Scientist: The target is sirohydrochlorin cobaltochelatase from a Candidatus Lokiarchaeota archaeon, possibly just one domain of it.

Target sequence: MKIVIVLAMHGMPPNDFPQKETLDYFMLHSRLENMPGPPSPKMQQQYAELDSKMRNWPRTKENDQYYLTSNEIATVLSNQTSHKVVVGFNEFCSPSLDEAFEEALQLNPDKIIVVTPMMTQGGEHSEKDIPEAIERAKKKNPNIKFSYVWPFDISKIAVFLAEQIKEYY

Starting binder: KKLSDEELEDILSAVALYLKYFSDGLEITVSSKDAADKLFKAIDELLSEGEAKEQPVAVRIIHDGNSYYLVLTVSI

This is the structural model for those sequences.
Amino acid sequence: MKIVIVLAMHGMPPNDFPQKETLDYFMLHSRLENMPGPPSPKMQQQYAELDSKMRNWPRTKENDQYYLTSNEIATVLSNQTSHKVVVGFNEFCSPSLDEAFEEALQLNPDKIIVVTPMMTQGGEHSEKDIPEAIERAKKKNPNIKFSYVWPFDISKIAVFLAEQIKEYY
Amino acid sequence: KKLSDEELEDILSAVALYLKYFSDGLEITVSSKDAADKLFKAIDELLSEGEAKEQPVAVRIIHDGNSYYLVLTVSI
């Protein structure tokens, strides 16, 4: 059985993205979320251009530690599980969740396991955005098995946190 | 030009998202004093209620003869 793991992260904007374009992007994001009908092709193109520019903006330790740490987690997780790990970001950064699933599928897996370090129940990212991305990938790939590591066992979360706390005694 | 309620809400959402992720100051240009005053009041309310309290932010209006600028500065 060939398994590929998708590590689903939220993402962060890079802290050196141009301010004017950042504000334009956030304004367009808000309009697209709140408008009652479909956006004009021009508005969609404007949003897509800014979204692509932000997602493809070079990430460094100085402008996006979140990106570097996400990839470090993926590397360590891959080594510990002996499975390939593909990182996907819900917002702001490439690859998107959809792109991460496309990358994972190109590896011809029998199964995709999705995991996120955002382990707390009640969050929109873990309980809406990730499940929706999984459903989109399932519809395109009905013969591939998908598992989402959710919900986490609270006792196991507490074990992990307690081990980390020991270093601060 | 007057700032519609929809335009105000869009700008406020963008400012809230900006301050959530960024700690530098920001500058917003508007075309009229009425728009500047309306936006200033709304941003001031946003800053008093939001998580932005961790970043002390002051808001000012500057007029250069042609345009009005809302300047948000992060104070130390």

Colleague: Every structure and binding effect here is a computed prediction rather than a measurement.

Scientist: The first trial changes the binder's A to Q at position 14, F to Y at 22, G to L at 25 and L to Y at 26. What happens?

Colleague: Predicted affinity is much lower, with no reliable binding pose. Originally, binder A14 lies against target F26 and M27, binder F22 against target P13, N15, T22 and F26, and binder G25 and L26 meet target Q19. Every replacement is larger, so crowding is plausible. The starting design stays.

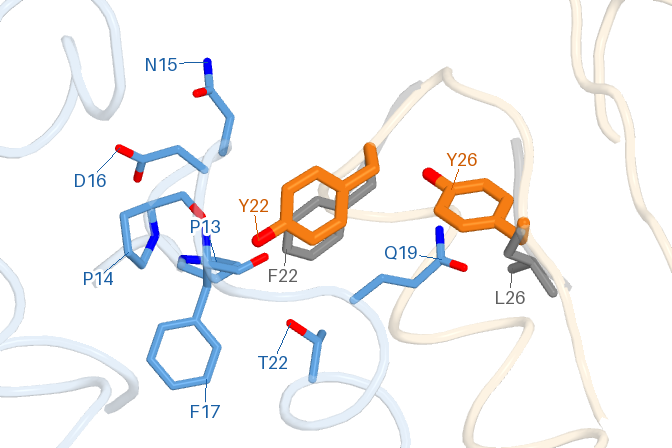
F to Y at 22 and L to Y at 26, overlaid on the earlier pose near target P13, N15, Q19 and T22, with old side chains gray, new ones orange and target residues blue. Each close-up shows one of several predicted models, with close polar atoms joined by dashes; the description keeps to bonds found in a majority of the models.

Scientist: What about E to Q at position 6 and S to G at 13?

Colleague: Predicted affinity is essentially unchanged, and neither is kept. Binder Q6 only grazes target R31, while glycine gives up serine's hydrogen bond to target S30. That bond seems dispensable.

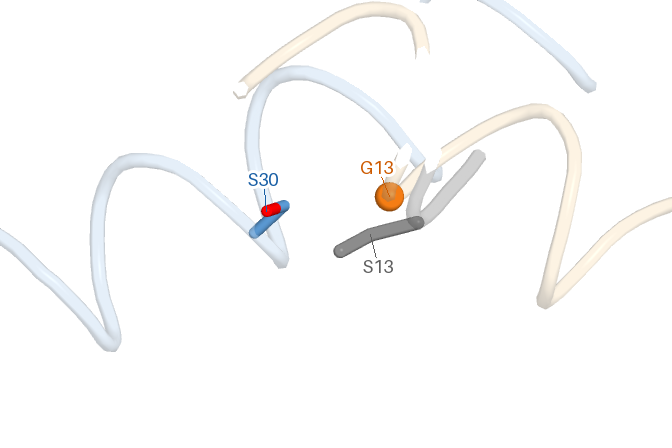
S to G at 13, beside target S30.

Scientist: And D to K at position 10, Y to W at 18, Y to L at 21 and L to Y at 26?

Colleague: Predicted affinity is far lower, and no dependable pose emerges. Lysine cannot replace binder D10's salt bridge to target R31, since both are positive. Also replaced are binder Y18, which hydrogen-bonds to target Q19, and binder Y21, which rests on target M12, P13 and F92. Any of the four could be responsible.

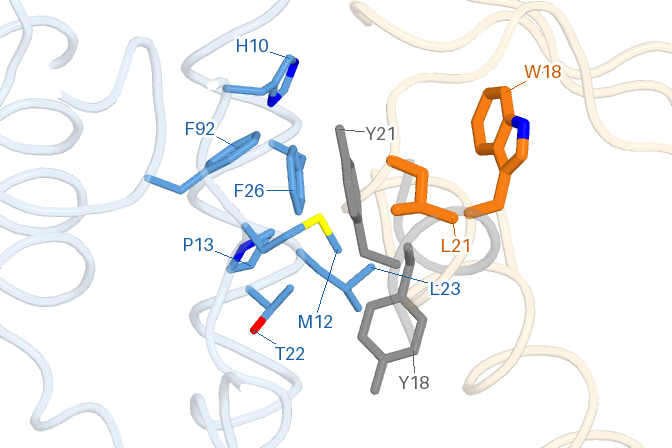
Y to W at 18 and Y to L at 21, near target M12, P13, T22, F26 and F92.

Scientist: How do A to G at position 14 and Y to F at 18 fare?

Colleague: They give lower predicted affinity and are dropped. Glycine only brushes target F26 and M27. Binder F18 keeps target T22 and F26 but lacks the hydroxyl that bonded to target Q19, and binder L26 and E27 lose Q19 too. That weakened hold may outweigh new packing by binder Y21 and I28.

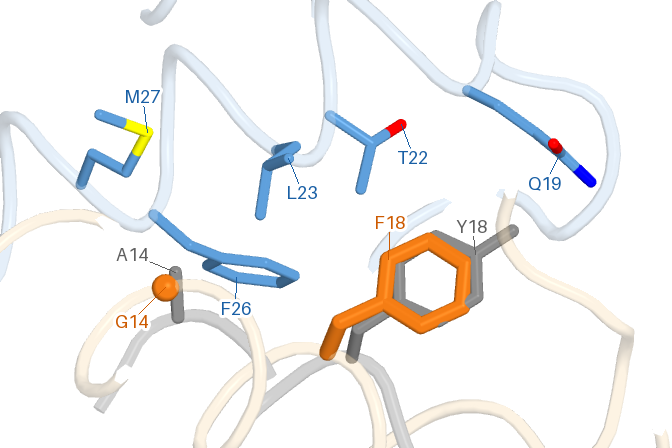
Y to F at 18 and A to G at 14, facing target Q19, T22, F26 and M27.

Scientist: Take E to Q at position 6, A to G at 14, L to M at 17 and S to T at 32.

Colleague: Predicted affinity is higher, making this the best design so far. Binder L17 touched only target F26, whereas the longer, flexible methionine also reaches target H29 and F92. Binder Q6 now leans on target R31, G14 makes only faint contact, and T32 has no steady partner. Methionine's reach is a likely contributor, though it isn't isolated.

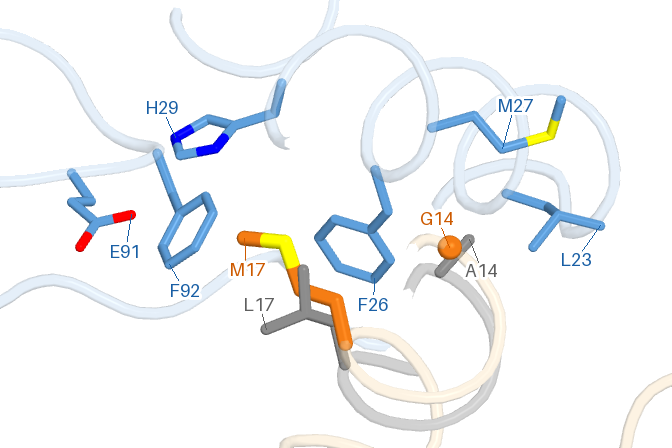
L to M at 17 and A to G at 14, with target F26, M27, H29 and F92.

Scientist: From there, Q to L at position 6 and M to L at 17?

Colleague: Predicted affinity comes out lower, so Q6 and M17 stay. Binder L6 lets go of target R31, and L17 retreats to target F26 alone. This fits a benefit from methionine, although both losses could matter.

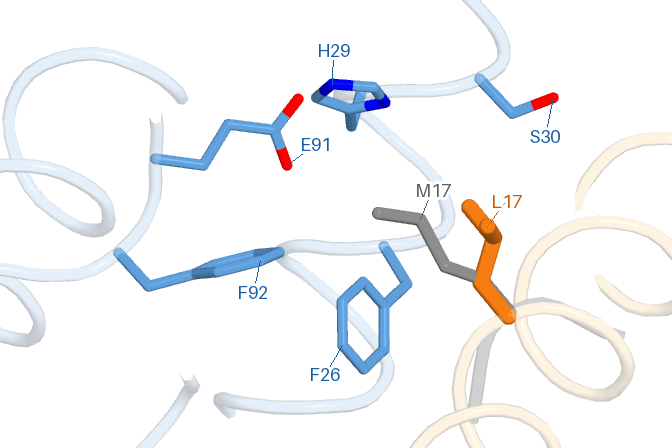
M to L at 17, near target F26, H29 and F92.

Scientist: What do I to L at position 11 and Y to K at 18 do?

Colleague: They leave predicted affinity much lower and the pose uncertain. Binder I11 had touched target M27, and Y18 covered target Q19, T22 and F26. Trading a broad ring for a charged chain seems more disruptive than swapping similar greasy residues.

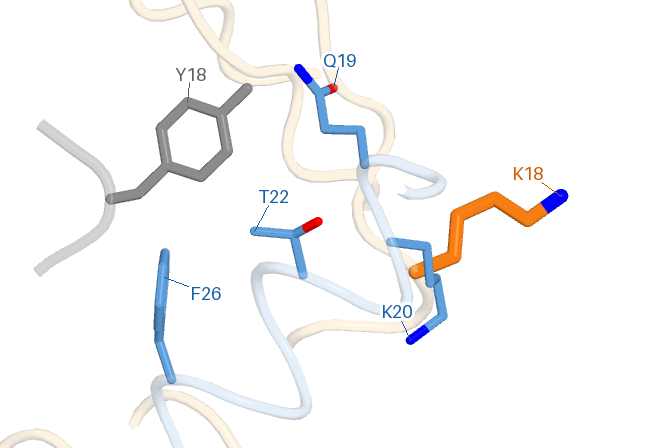
Y to K at 18, overlaid on the earlier pose by target Q19, T22 and F26.

Scientist: Consider F to V at position 22, D to E at 24, L to R at 26 and E to D at 27.

Colleague: Predicted affinity is far lower, without a credible pose. Valine is probably too small to span target P13, P14, N15 and F26 as binder F22 does. Arginine brings charge where binder L26 lay against target Q19 and L23. Binder positions 24 and 27 also border Q19, so the cause stays unresolved.

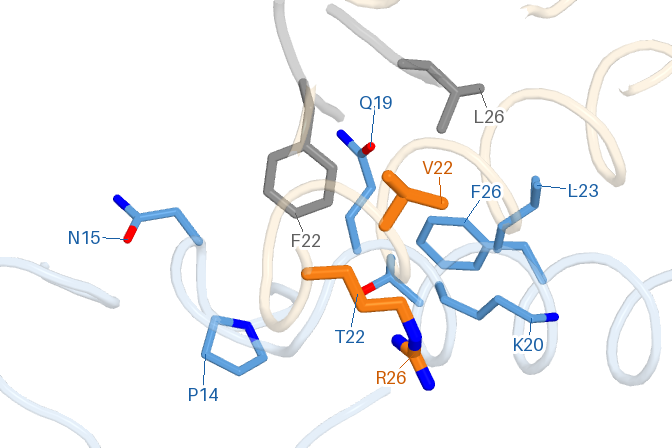
F to V at 22 and L to R at 26, overlaid on the earlier pose near target P14, N15, Q19, L23 and F26.

Scientist: And D to E at position 10, M to Q at 17, Y to L at 21 and L to Q at 26?

Colleague: Much lower predicted affinity, and the binder cannot be placed reliably. Glutamate preserves the charge facing target R31, but the glutamines put polar groups where binder M17 and L26 made nonpolar contacts. Leucine also removes binder Y21's ring from target M12, P13 and F92. Together these may strip away too much packing.

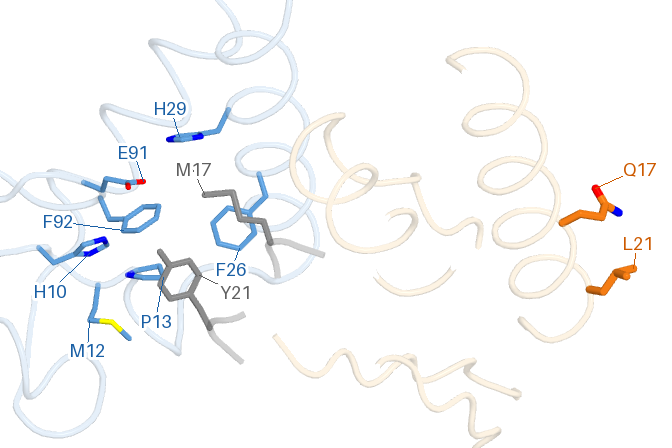
Y to L at 21 and M to Q at 17, overlaid on the earlier pose by target M12, P13, F26, H29 and F92.

Scientist: What comes of S to T at position 4, G to D at 25 and E to T at 27?

Colleague: Higher predicted affinity, and all three enter the best design so far. Binder D25 and T27 retain the backbone hydrogen bonds to target Q19, which need no particular side chain. Binder D24 gains a bond to Q19, though L26 loses target L23, and T4 makes no lasting contact. The changes may settle the loop and strand around Q19.

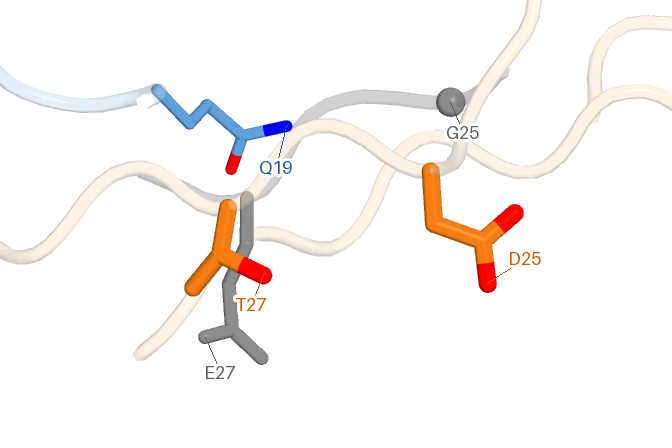
G to D at 25 and E to T at 27, around target Q19.

Scientist: How about D to Y at position 10 and Y to K at 21?

Colleague: Predicted affinity is far lower, with no trustworthy pose. Tyrosine cannot form binder D10's salt bridge with target R31, and lysine seems poorly suited to the nonpolar patch of target M12, P13 and F92. Either could explain it.

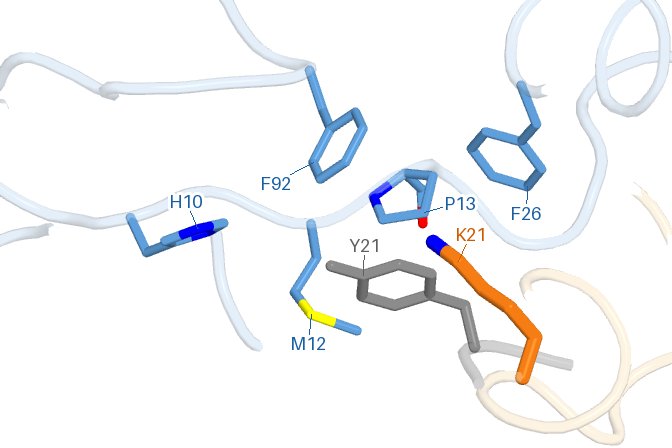
Y to K at 21, overlaid on the earlier pose near target M12, P13 and F92.

Scientist: Now S to G at position 13 with L to F at 19?

Colleague: The pair has higher predicted affinity and is carried forward. The contacts don't explain why: binder position 13 loses its hydrogen bond to target S30, binder D24 loses its bond to target Q19, and binder F19 has no steady target contact. Phenylalanine might help within the binder's own fold.

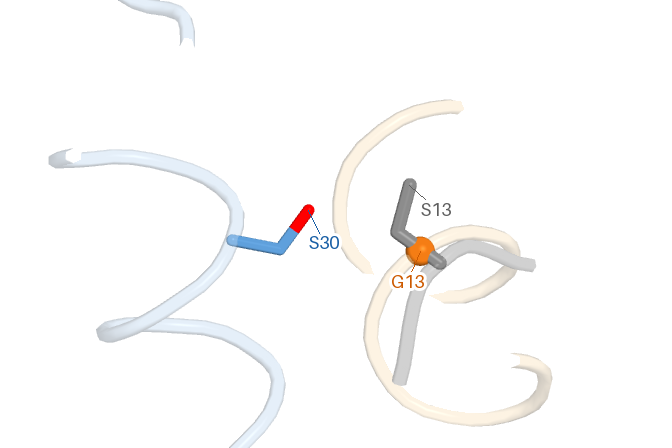
S to G at 13, next to target S30.

Scientist: And Y to F at position 18 with D to E at 24?

Colleague: Predicted affinity is higher, giving a new best design so far. Binder F18 gives up the hydroxyl's bond but lies against target Q19, T22 and F26, while the longer binder E24 hydrogen-bonds to Q19. When F18 appeared earlier, the hold on Q19 loosened, so it may work only when neighbors secure that residue.

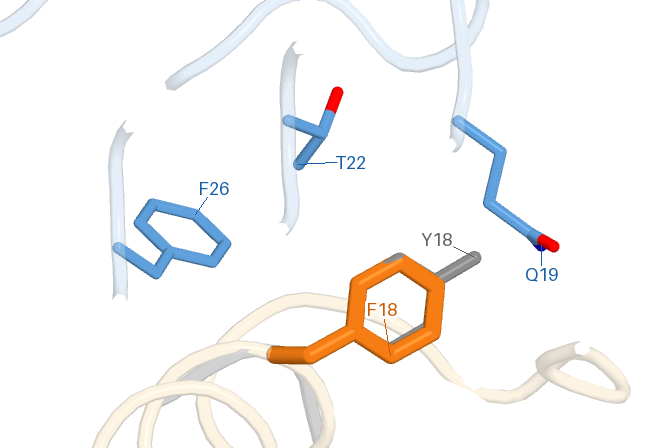
Y to F at 18, against target Q19, T22 and F26.

Scientist: What about K to N at position 2, E to A at 9 and V to I at 57?

Colleague: Predicted affinity is lower, so they are left out. None of these binder positions steadily touches the target before or after, and the contacts offer no explanation.

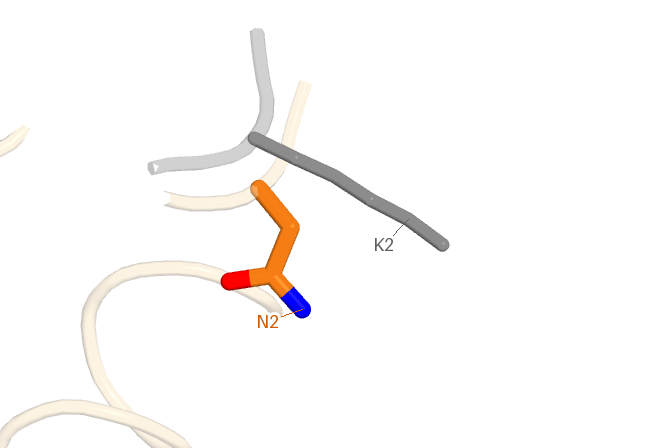
K to N at 2, with no target residue close enough to draw.

Scientist: And D to K at position 37 with I to R at 61?

Colleague: Much lower predicted affinity, though neither position contacts the target. Binder F22 slips off target T22, a small loss for such an effect. Reversing a charge in the binder's second helix, or charging a hydrophobic site in its second strand, might disturb the fold.

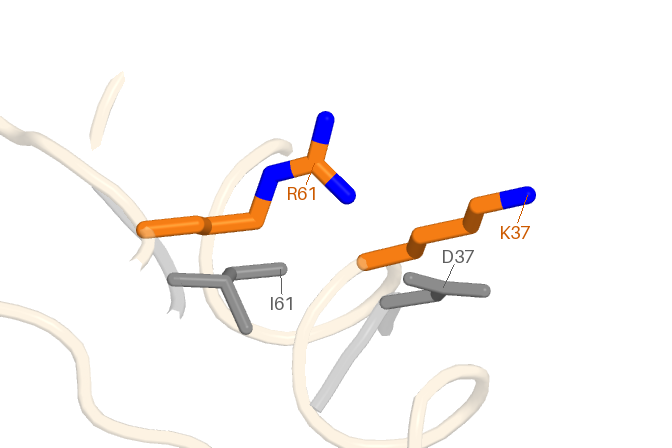
D to K at 37 and I to R at 61, with no target residue nearby.

Scientist: What of I to V at position 28 and L to V at 70?

Colleague: Predicted affinity stays about level, and neither is adopted. Binder V28 still reaches target L23, so a smaller branched side chain seems sufficient, and position 70 stays off the interface. Binder F22 again loses target T22, apparently at little cost.

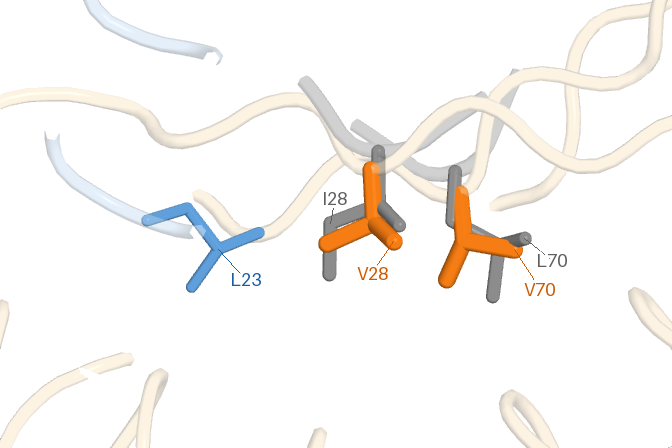
I to V at 28 and L to V at 70, with target L23.

Scientist: And E to Q at position 51 with H to K at 63?

Colleague: Predicted affinity is lower, and both are discarded. Neither position touches the target. Binder D10 picks up target M27 and binder F22 loses target T22, which doesn't clearly account for the result.

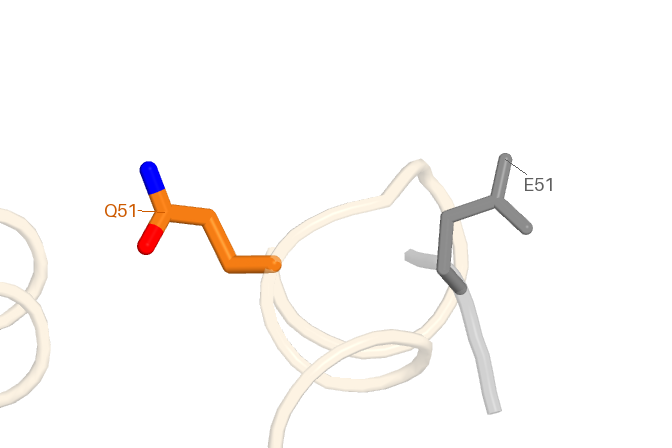
E to Q at 51, with the old binder overlaid on the new pose and no target residue nearby.

Scientist: Which design is best overall?

Colleague: The one completed by Y to F at 18 and D to E at 24. Its predicted affinity is much higher than the starting design's, and its modelled interface is confident.

Final binder: KKLTDQELEDILGGVAMFFKYFSEDLTITVSTKDAADKLFKAIDELLSEGEAKEQPVAVRIIHDGNSYYLVLTVSI

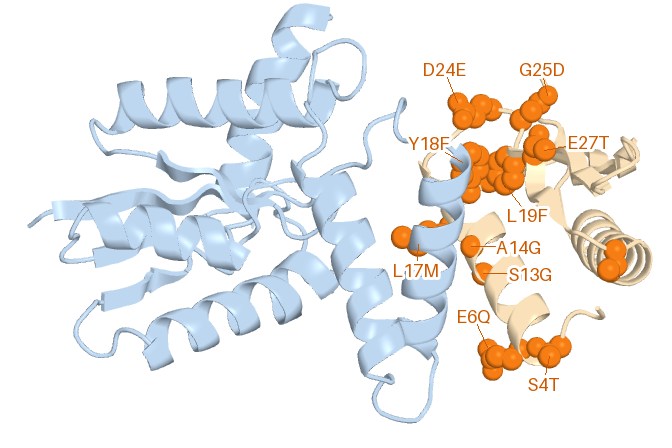
The final complex, with the target pale blue, the binder pale orange and side chains that differ from the start as orange spheres.

Scientist: So what does this target want from a binder?

Colleague: The predictions favor broad hydrophobic coverage around target F26: aromatic rings at binder positions 18, 21 and 22, and methionine at 17 reaching target H29 and F92. They favor nonpolar side chains at binder 11, 26 and 28, against target M27, Q19 and L23 respectively. At the edges, they favor binder D10 and Q6 at target R31, and hydrogen bonds to target Q19 from binder E24 and the backbone at 25 and 27. Glycine is tolerated at binder 13 and 14.

Since changes came in groups, these preferences are inferences. The predictions argue against charging or shrinking the aromatic positions, removing the acid at binder 10, replacing binder L26 with something polar or bulkier, and assuming that positions away from the interface can change freely.